The target is a YciI family protein from Amycolatopsis.

Target sequence: MWYLTIQRWTGDRQKALSELVEDHLAWMAEQLRAGNVLLAGPSADMELGIVVFRAENQAEADELCRADPFVAAGYREFDLIAWDVHQLFGVNASRLPPRTGNSTGPGS

Starting nanobody, numbered sequentially along the chain: EVQLQASGGGLVQAGGSLRLSCAASRSISSFFALGWYRQAPGKQRELVASIFGRGTIVYPDSVKGRFAISRDNAENTVYLQMNSLKPEDTAVYYCNTITPRGRIFWGQGTQVTVSS

Predicted structure:
């Protein structure tokens, strides 16, 4: 299943960035290595973090979001949307995982 | 699966100290984060201290300078040293771990009560 998360700053952004940016990037790098993340980046105004990723179910997706150091340390909160993705553009569609319900979980 | 067991809570007078321990059922050397949280009656669970994988330690302002998190990888144990305790520190304290794959495991809580 695909999920969209939108993350908002609720704490001191500058303190979070100075203290935890490298840990946040390490968390993202692990999700990328595991093949869980399709798209990730900040909004153009830098107010939001936006990630499109896959997880087995909503409980797993929620847990992955809470593992982000910015969220775990209380600097960010997130919204989580289960997303039935129908259209894909600007990527090699032959390299995207099939929508069969037999997707591999994180780190498999 | 990681099993976590928190201990060391109790009753202490204001100004006193306590040391909490959290024993893990397996190695903590590869965990992404190790943390202590607390929950007072009627309040949301809040972060008290965390060690992240790069060694960064985070404390909220309410405990900074009074509490210290540490770990002993050989004993698979995380500690929370709490000094200069105040009545508002009264809560159930929980430890957790976050694995590199984003899994979160919680320990059972230990009660800390600070009398004035």
């Amino acid at each position: 299943m695909w999920y969209l998360t939108i993350q908002r700053w609720t704490g001191d952004r500058q303190k979070a960035l100075s203290e935890l940016v490298e840990d946040h990037l390490a968390w993202m790098a692990e999700q990328l290595r595991a093949g869980n993340v399709l798209l990730a980046g900040p909004s153009a105004d830098m107010e939001l973090g936006i990630v499109v990723f896959r997880a087995e179910n909503q409980a797993e997706a929620d847990e992955l979001c809470r593992a982000d150091p910015f969220v775990a340390a209380g600097y960010r909160e997130f919204d989580l949307i289960a997303w039935d993705v129908h259209q894909l553009f600007g990527v090699n569609a032959s390299r995207l995982p099939p929508r069969t319900g037999n997707s591999t979980g994180p780190g498999s | 699966e990681v099993q976590l067991q928190a201990s060391g809570g109790g009753l202490v007078q204001a100004g006193g100290s306590l040391r909490l321990s959290c024993a893990a059922s397996r190695s903590i050397s590869s965990f992404f984060a190790l943390g202590w949280y607390r929950q007072a009656p009627g309040k949301q669970r809040e972060l008290v201290a965390s060690i992240f994988g790069r060694g960064t330690i985070v404390y909220p302002d309410s405990v900074k300078g009074r509490f210290a998190i540490s770990r002993d990888n050989a004993e698979n144990t995380v500690y929370l040293q709490m000094n200069s305790l105040k009545p508002e520190d009264t809560a159930v304290y929980y430890c957790n771990t976050i694995t590199p794959r984003g899994r979160i495991f919680w320990g059972q809580g230990t009660q800390v009560t600070v009398s004035s």

Every structure and outcome here is a computed prediction, not a measurement.

The binder's Phe52, in CDR2, rests against target Leu20, Asp23, Pro69, Ala72 and Ala73. Is predicted binding worse or better with Phe52→Lys?

Result: Much worse, and the starting design remains the reference for comparison. No reliable pose emerges, probably because a flexible, charged chain cannot replace a ring on this largely nonpolar patch.

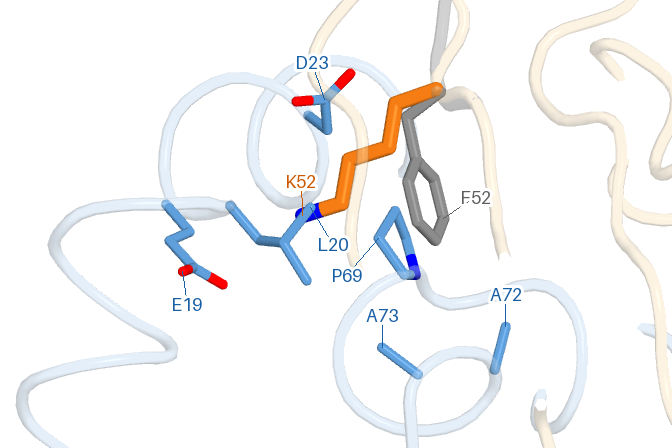
Phe52→Lys overlaid on the earlier pose, with the old side chain gray, the new one orange, and target residues including Leu20, Asp23 and Pro69 blue. Throughout, dashed lines are the polar contacts of just the one model drawn; some don't hold up in repeat predictions, and the text doesn't count them.

On that same patch, would you estimate that Phe52→Tyr improves, impairs or maintains binding?

Result: It is predicted to improve binding, and this candidate becomes the reference. Tyr52 keeps target Leu20, Asp23 and Pro69 but leaves the alanines, while binder Arg54 and Thr56 each lose a hydrogen bond. The ring plausibly preserves packing, but the contacts do not explain the gain.

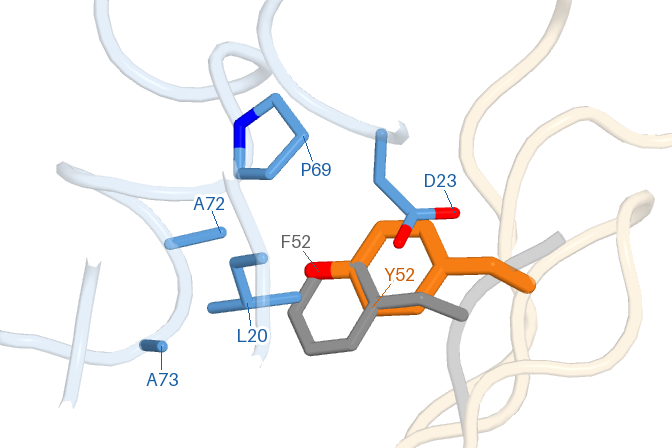
Phe52→Tyr beside target Leu20, Asp23, Pro69, Ala72 and Ala73.

In CDR3, Gly102 only grazes target Trp27, Gln31, Glu63, Leu64 and Ala67. True or false: compared with the reference, Gly102→Lys changes predicted binding very little.

Result: False; it deteriorates sharply. The binder cannot be placed with confidence, suggesting that lysine is too long for this enclosed spot.

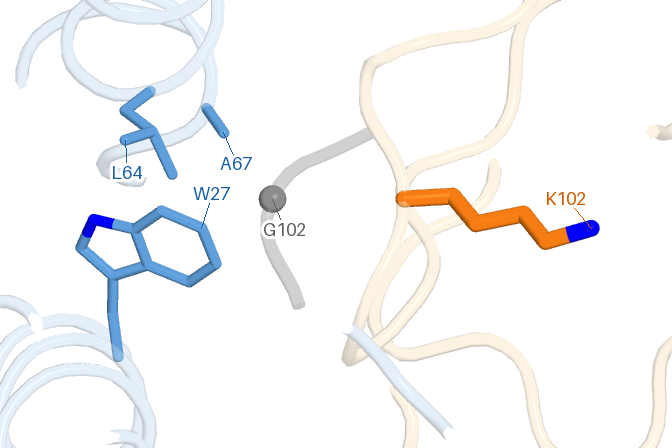
Gly102→Lys overlaid on the earlier pose, with target Trp27, Leu64 and Ala67.

Thr56, in CDR2, hydrogen-bonds to target Asp23. Is modelled binding preserved with Thr56→Arg?

Result: No, it is greatly reduced. Yet arginine forms salt bridges with target Glu22 and Asp23, lies against Glu19 and bonds to its backbone. These attractive contacts do not explain the loss; perhaps accommodating a long side chain costs more than they return.

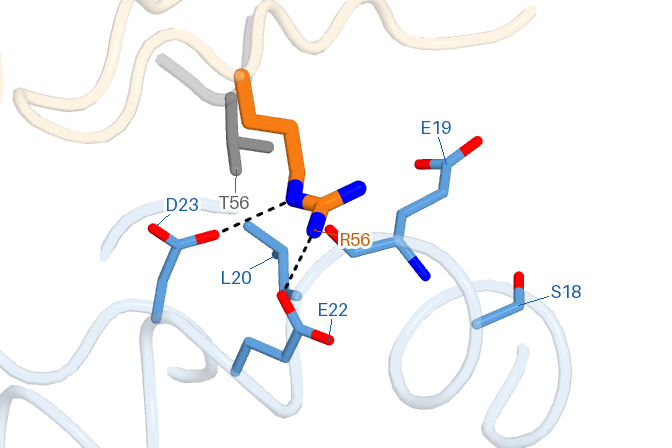
Thr56→Arg beside target Glu19, Glu22 and Asp23.

Arg54, also in CDR2, lies against target Glu22 and Asp23. Judge the Arg54→Gly candidate: does predicted binding drop?

Result: Yes, steeply, and no dependable pose remains. Glycine removes both packing and a positive charge beside two acids, and it may also loosen the loop.

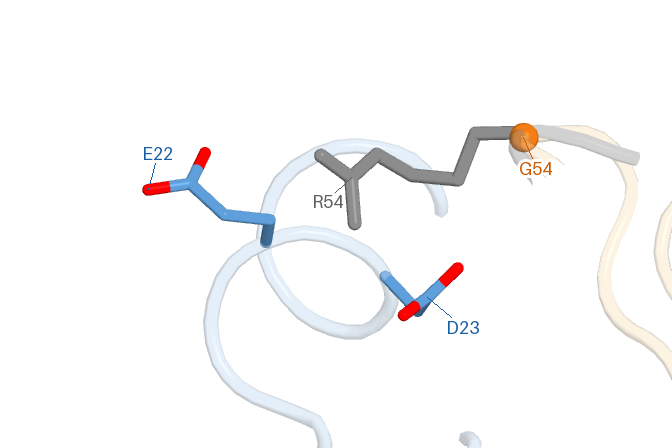
Arg54→Gly overlaid on the earlier pose, with target Glu22 and Asp23.

Return to the binder's Gly102, lightly brushing the target around Gln31 and Leu64. Would Gly102→Ser likely compromise the binder's hold?

Result: Unlikely; the hold is predicted to tighten, and Ser102 joins Tyr52 in the reference. Serine hydrogen-bonds to target Gln31 and sits against Leu64, apparently small enough to fit while supplying a useful hydroxyl.

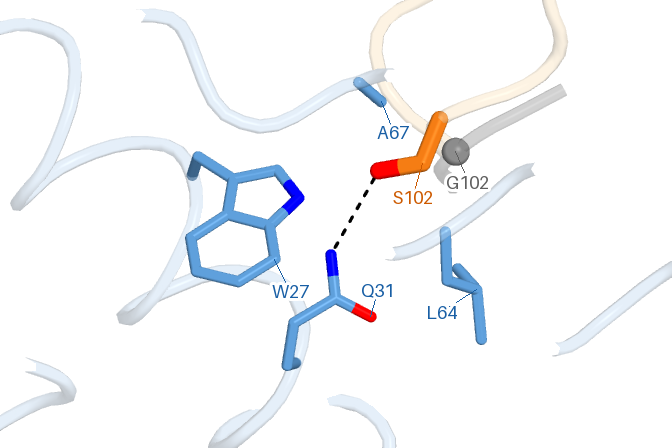
Gly102→Ser among target Trp27, Gln31, Leu64 and Ala67.

With that serine engaging target Gln31 and Leu64, is computed binding worse or better with Ser102→Met?

Result: Worse, so serine stays. Methionine touches target Glu30, Gln31 and Leu64, but the hydrogen bond disappears. The binder shifts, and its framework Tyr37 loses a bond to the backbone of target Ala72. As with lysine, size is the likely problem.

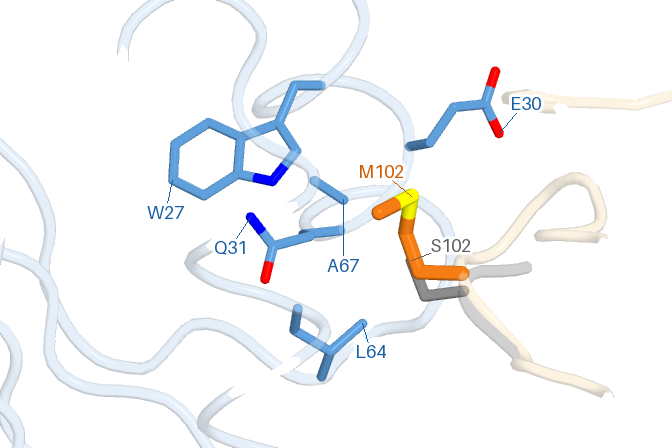
Ser102→Met near target Glu30, Gln31 and Leu64, with the old binder overlaid on the new pose.

Gly53, in CDR2, has no consistent contact with the target. Would you estimate that Gly53→Lys improves, impairs or maintains binding?

Result: It is expected to maintain binding, and the reference keeps glycine. Lysine finds no lasting partner either, which probably explains the indifference.

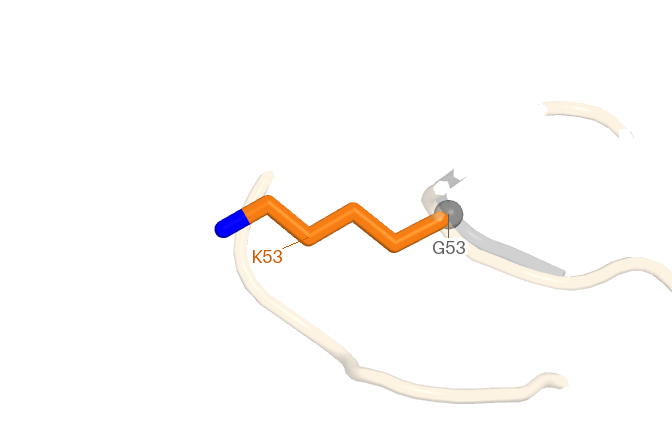
Gly53→Lys, with no target residue near enough to draw.

Ile104, in CDR3, nestles against target Glu63, Arg66 and Ala67, and its backbone hydrogen-bonds to Glu63. True or false: Ile104→Glu changes predicted binding very little.

Result: False; it deteriorates severely, leaving no trustworthy pose. The substitution likely sacrifices nonpolar packing while bringing a repelling charge toward target Glu63.

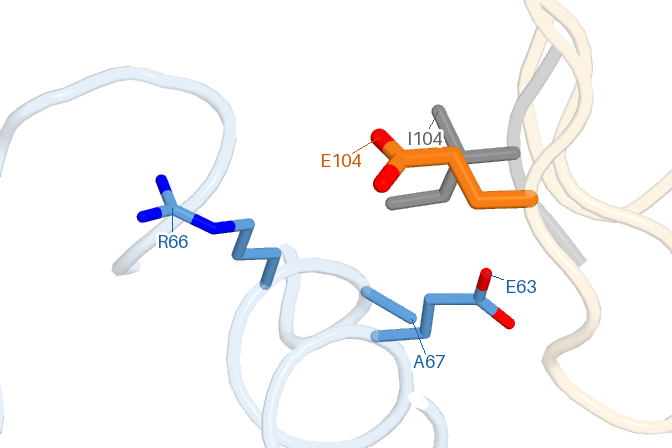
Ile104→Glu beside target Glu63, Arg66 and Ala67.

Suppose those three target residues meet a large ring in place of isoleucine. Is modelled binding preserved with Ile104→Trp?

Result: No, it is reduced. Tryptophan touches all three and bonds to the backbone of Glu63, but binder Tyr37 and Leu47 lose their contacts with target Ala72 and Ala73. Its bulk may disturb how the framework sits.

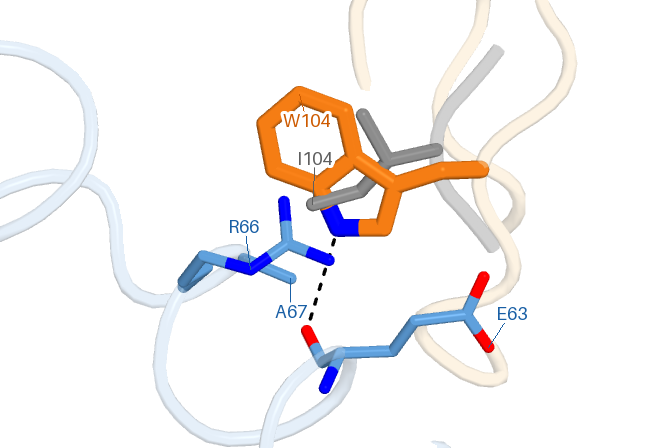
Ile104→Trp beside target Glu63, Arg66 and Ala67.

The binder's Tyr52 covers target Leu20, Asp23 and Pro69. Judge Tyr52→Val: does computed binding drop?

Result: Yes, a long way. Valine reaches target Leu20, Pro69 and Ala73, but the binder moves, and its Phe32, Tyr37 and Leu47 each lose a contact. Nonpolar character alone seems insufficient without the breadth of a ring.

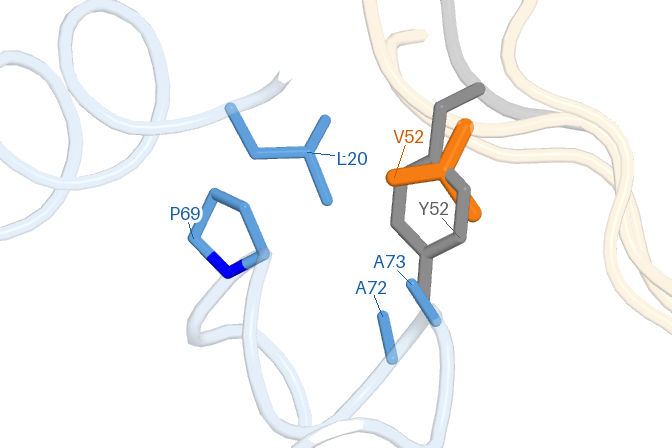
Tyr52→Val near target Leu20, Pro69 and Ala73, with the old binder overlaid on the new pose.

Arg103, in CDR3, leans on target Glu63 and forms a salt bridge with it. Would Arg103→Tyr likely compromise the hold?

Result: Yes, the predicted hold is badly compromised. No convincing pose is found, plausibly because neutral tyrosine cannot replace the charge pairing.

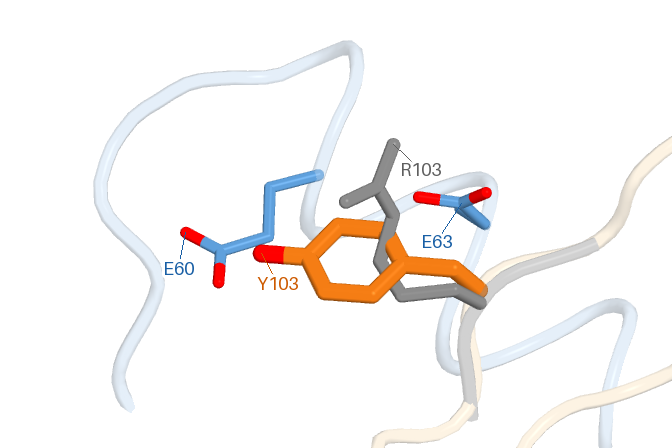
Arg103→Tyr overlaid on the earlier pose, with target Glu60 and Glu63.

Pro100, in CDR3, only skims target Glu30. Is predicted binding worse or better with Pro100→Ile?

Result: Much worse. Isoleucine skims Glu30 too, so the contacts offer no explanation. Proline's constrained backbone may help shape the loop.

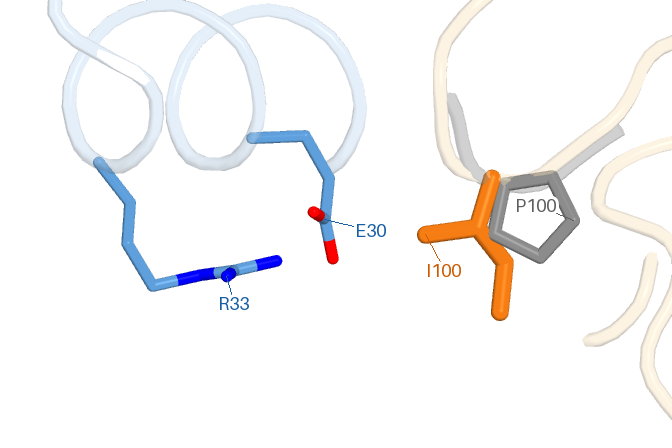
Pro100→Ile near target Glu30 and Arg33.

The binder's Phe31, in CDR1, and Gly53 have no regular target partners. Its Thr56 bonds to target Asp23, while Ser102 engages target Gln31 and Leu64. Would you estimate that Phe31→Leu + Gly53→Lys + Thr56→Asn + Ser102→Gly improves, impairs or maintains binding?

Result: Predicted binding improves, and all four substitutions enter the reference. Leu31 has no steady partner, Lys53 brushes target Glu30, and Gly102 gives up serine's hydrogen bond. Asn56 bonds to target Asp23 and the backbone of Glu19, while binder Arg54 gains a salt bridge with Asp23. This richer polar network may help, but no single substitution can take the credit.

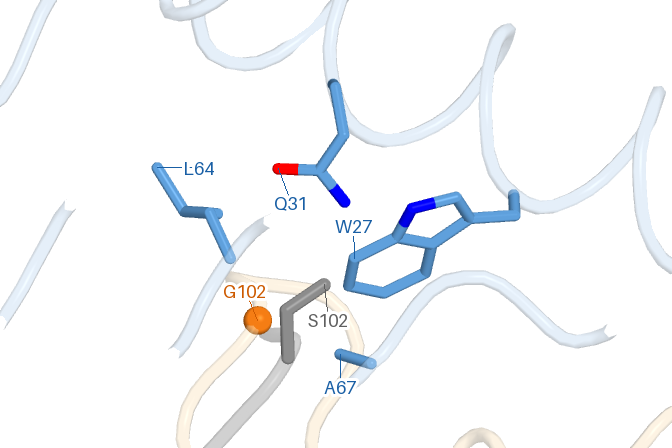
Ser102→Gly, one of the four substitutions, among target Trp27, Gln31, Leu64 and Ala67.

In this reference, binder Arg103 still pairs with target Glu63. True or false: Arg103→Leu changes computed binding very little.

Result: False; it deteriorates. Leucine scarcely reaches Glu63. Together with the tyrosine candidate, this suggests that the salt bridge matters.

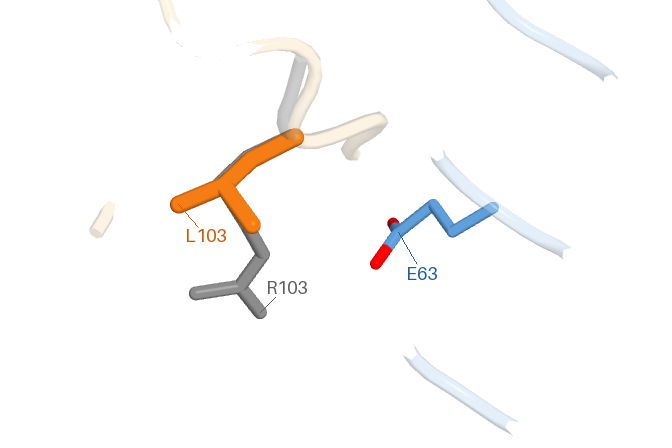
Arg103→Leu beside target Glu63.

Binder Ile104 still lies against target Glu63, Arg66 and Ala67. Is predicted binding preserved with Ile104→His?

Result: No, it is reduced. Histidine keeps those contacts and adds hydrogen bonds to the backbones of Glu63 and Ala67, but binder Arg103 loses its salt bridge, which may outweigh the additions.

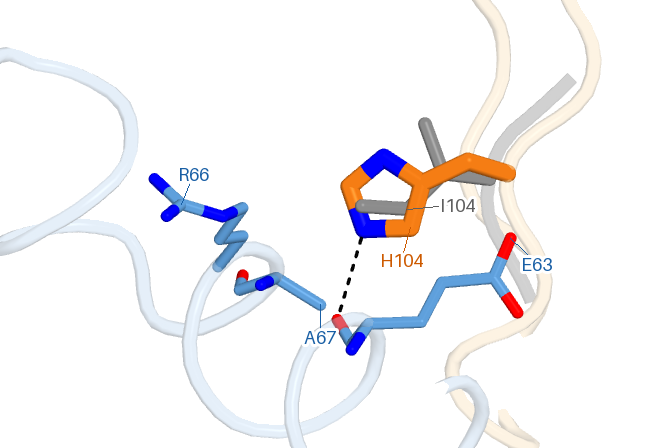
Ile104→His beside target Glu63, Arg66 and Ala67.

The binder's Asn56 hydrogen-bonds to target Asp23 and the backbone of Glu19. Would Asn56→Tyr likely compromise the hold?

Result: Yes, the modelled hold weakens greatly, and the pose becomes uncertain. Like arginine, tyrosine is probably too large for a site that suits short polar groups.

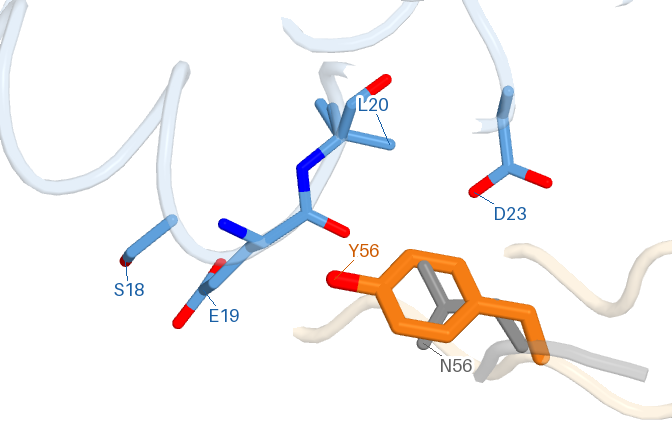
Asn56→Tyr overlaid on the earlier pose, with target Glu19, Leu20 and Asp23.

The best design overall carries Phe31→Leu + Phe52→Tyr + Gly53→Lys + Thr56→Asn, with position 102 back at glycine. It has a confidently modelled interface and is predicted to bind far better than the start.

Final sequence: EVQLQASGGGLVQAGGSLRLSCAASRSISSLFALGWYRQAPGKQRELVASIYKRGNIVYPDSVKGRFAISRDNAENTVYLQMNSLKPEDTAVYYCNTITPRGRIFWGQGTQVTVSS

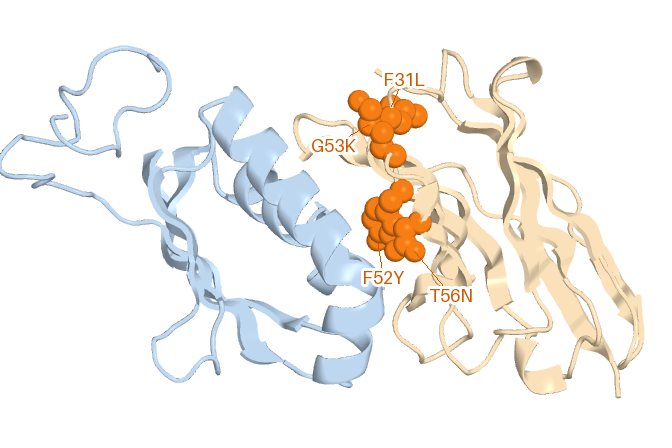
The final complex, with the target pale blue, the binder pale orange, and side chains that differ from the start as orange spheres.

What, then, does this target want from a binder? In CDR2, the predictions favor an aromatic ring at 52, preferably tyrosine, over target Leu20 and Pro69. They also favor arginine at 54 and a short hydrogen-bonding side chain at 56, facing the target's acidic Glu19, Glu22 and Asp23. In CDR3, they favor proline at 100, serine or glycine at 102, arginine at 103 to pair with target Glu63, and isoleucine at 104. Binder Phe32, Leu47, Val58 and Ile98 add nonpolar packing, though no candidate varies them.

The predictions argue against losing the ring at 52, either arginine or the proline, against long or bulky side chains at 56 and 102, and against an acid or a ring at 104. Even a substitution that adds hydrogen bonds or salt bridges can weaken predicted binding, so fit appears to matter as much as chemical pairing.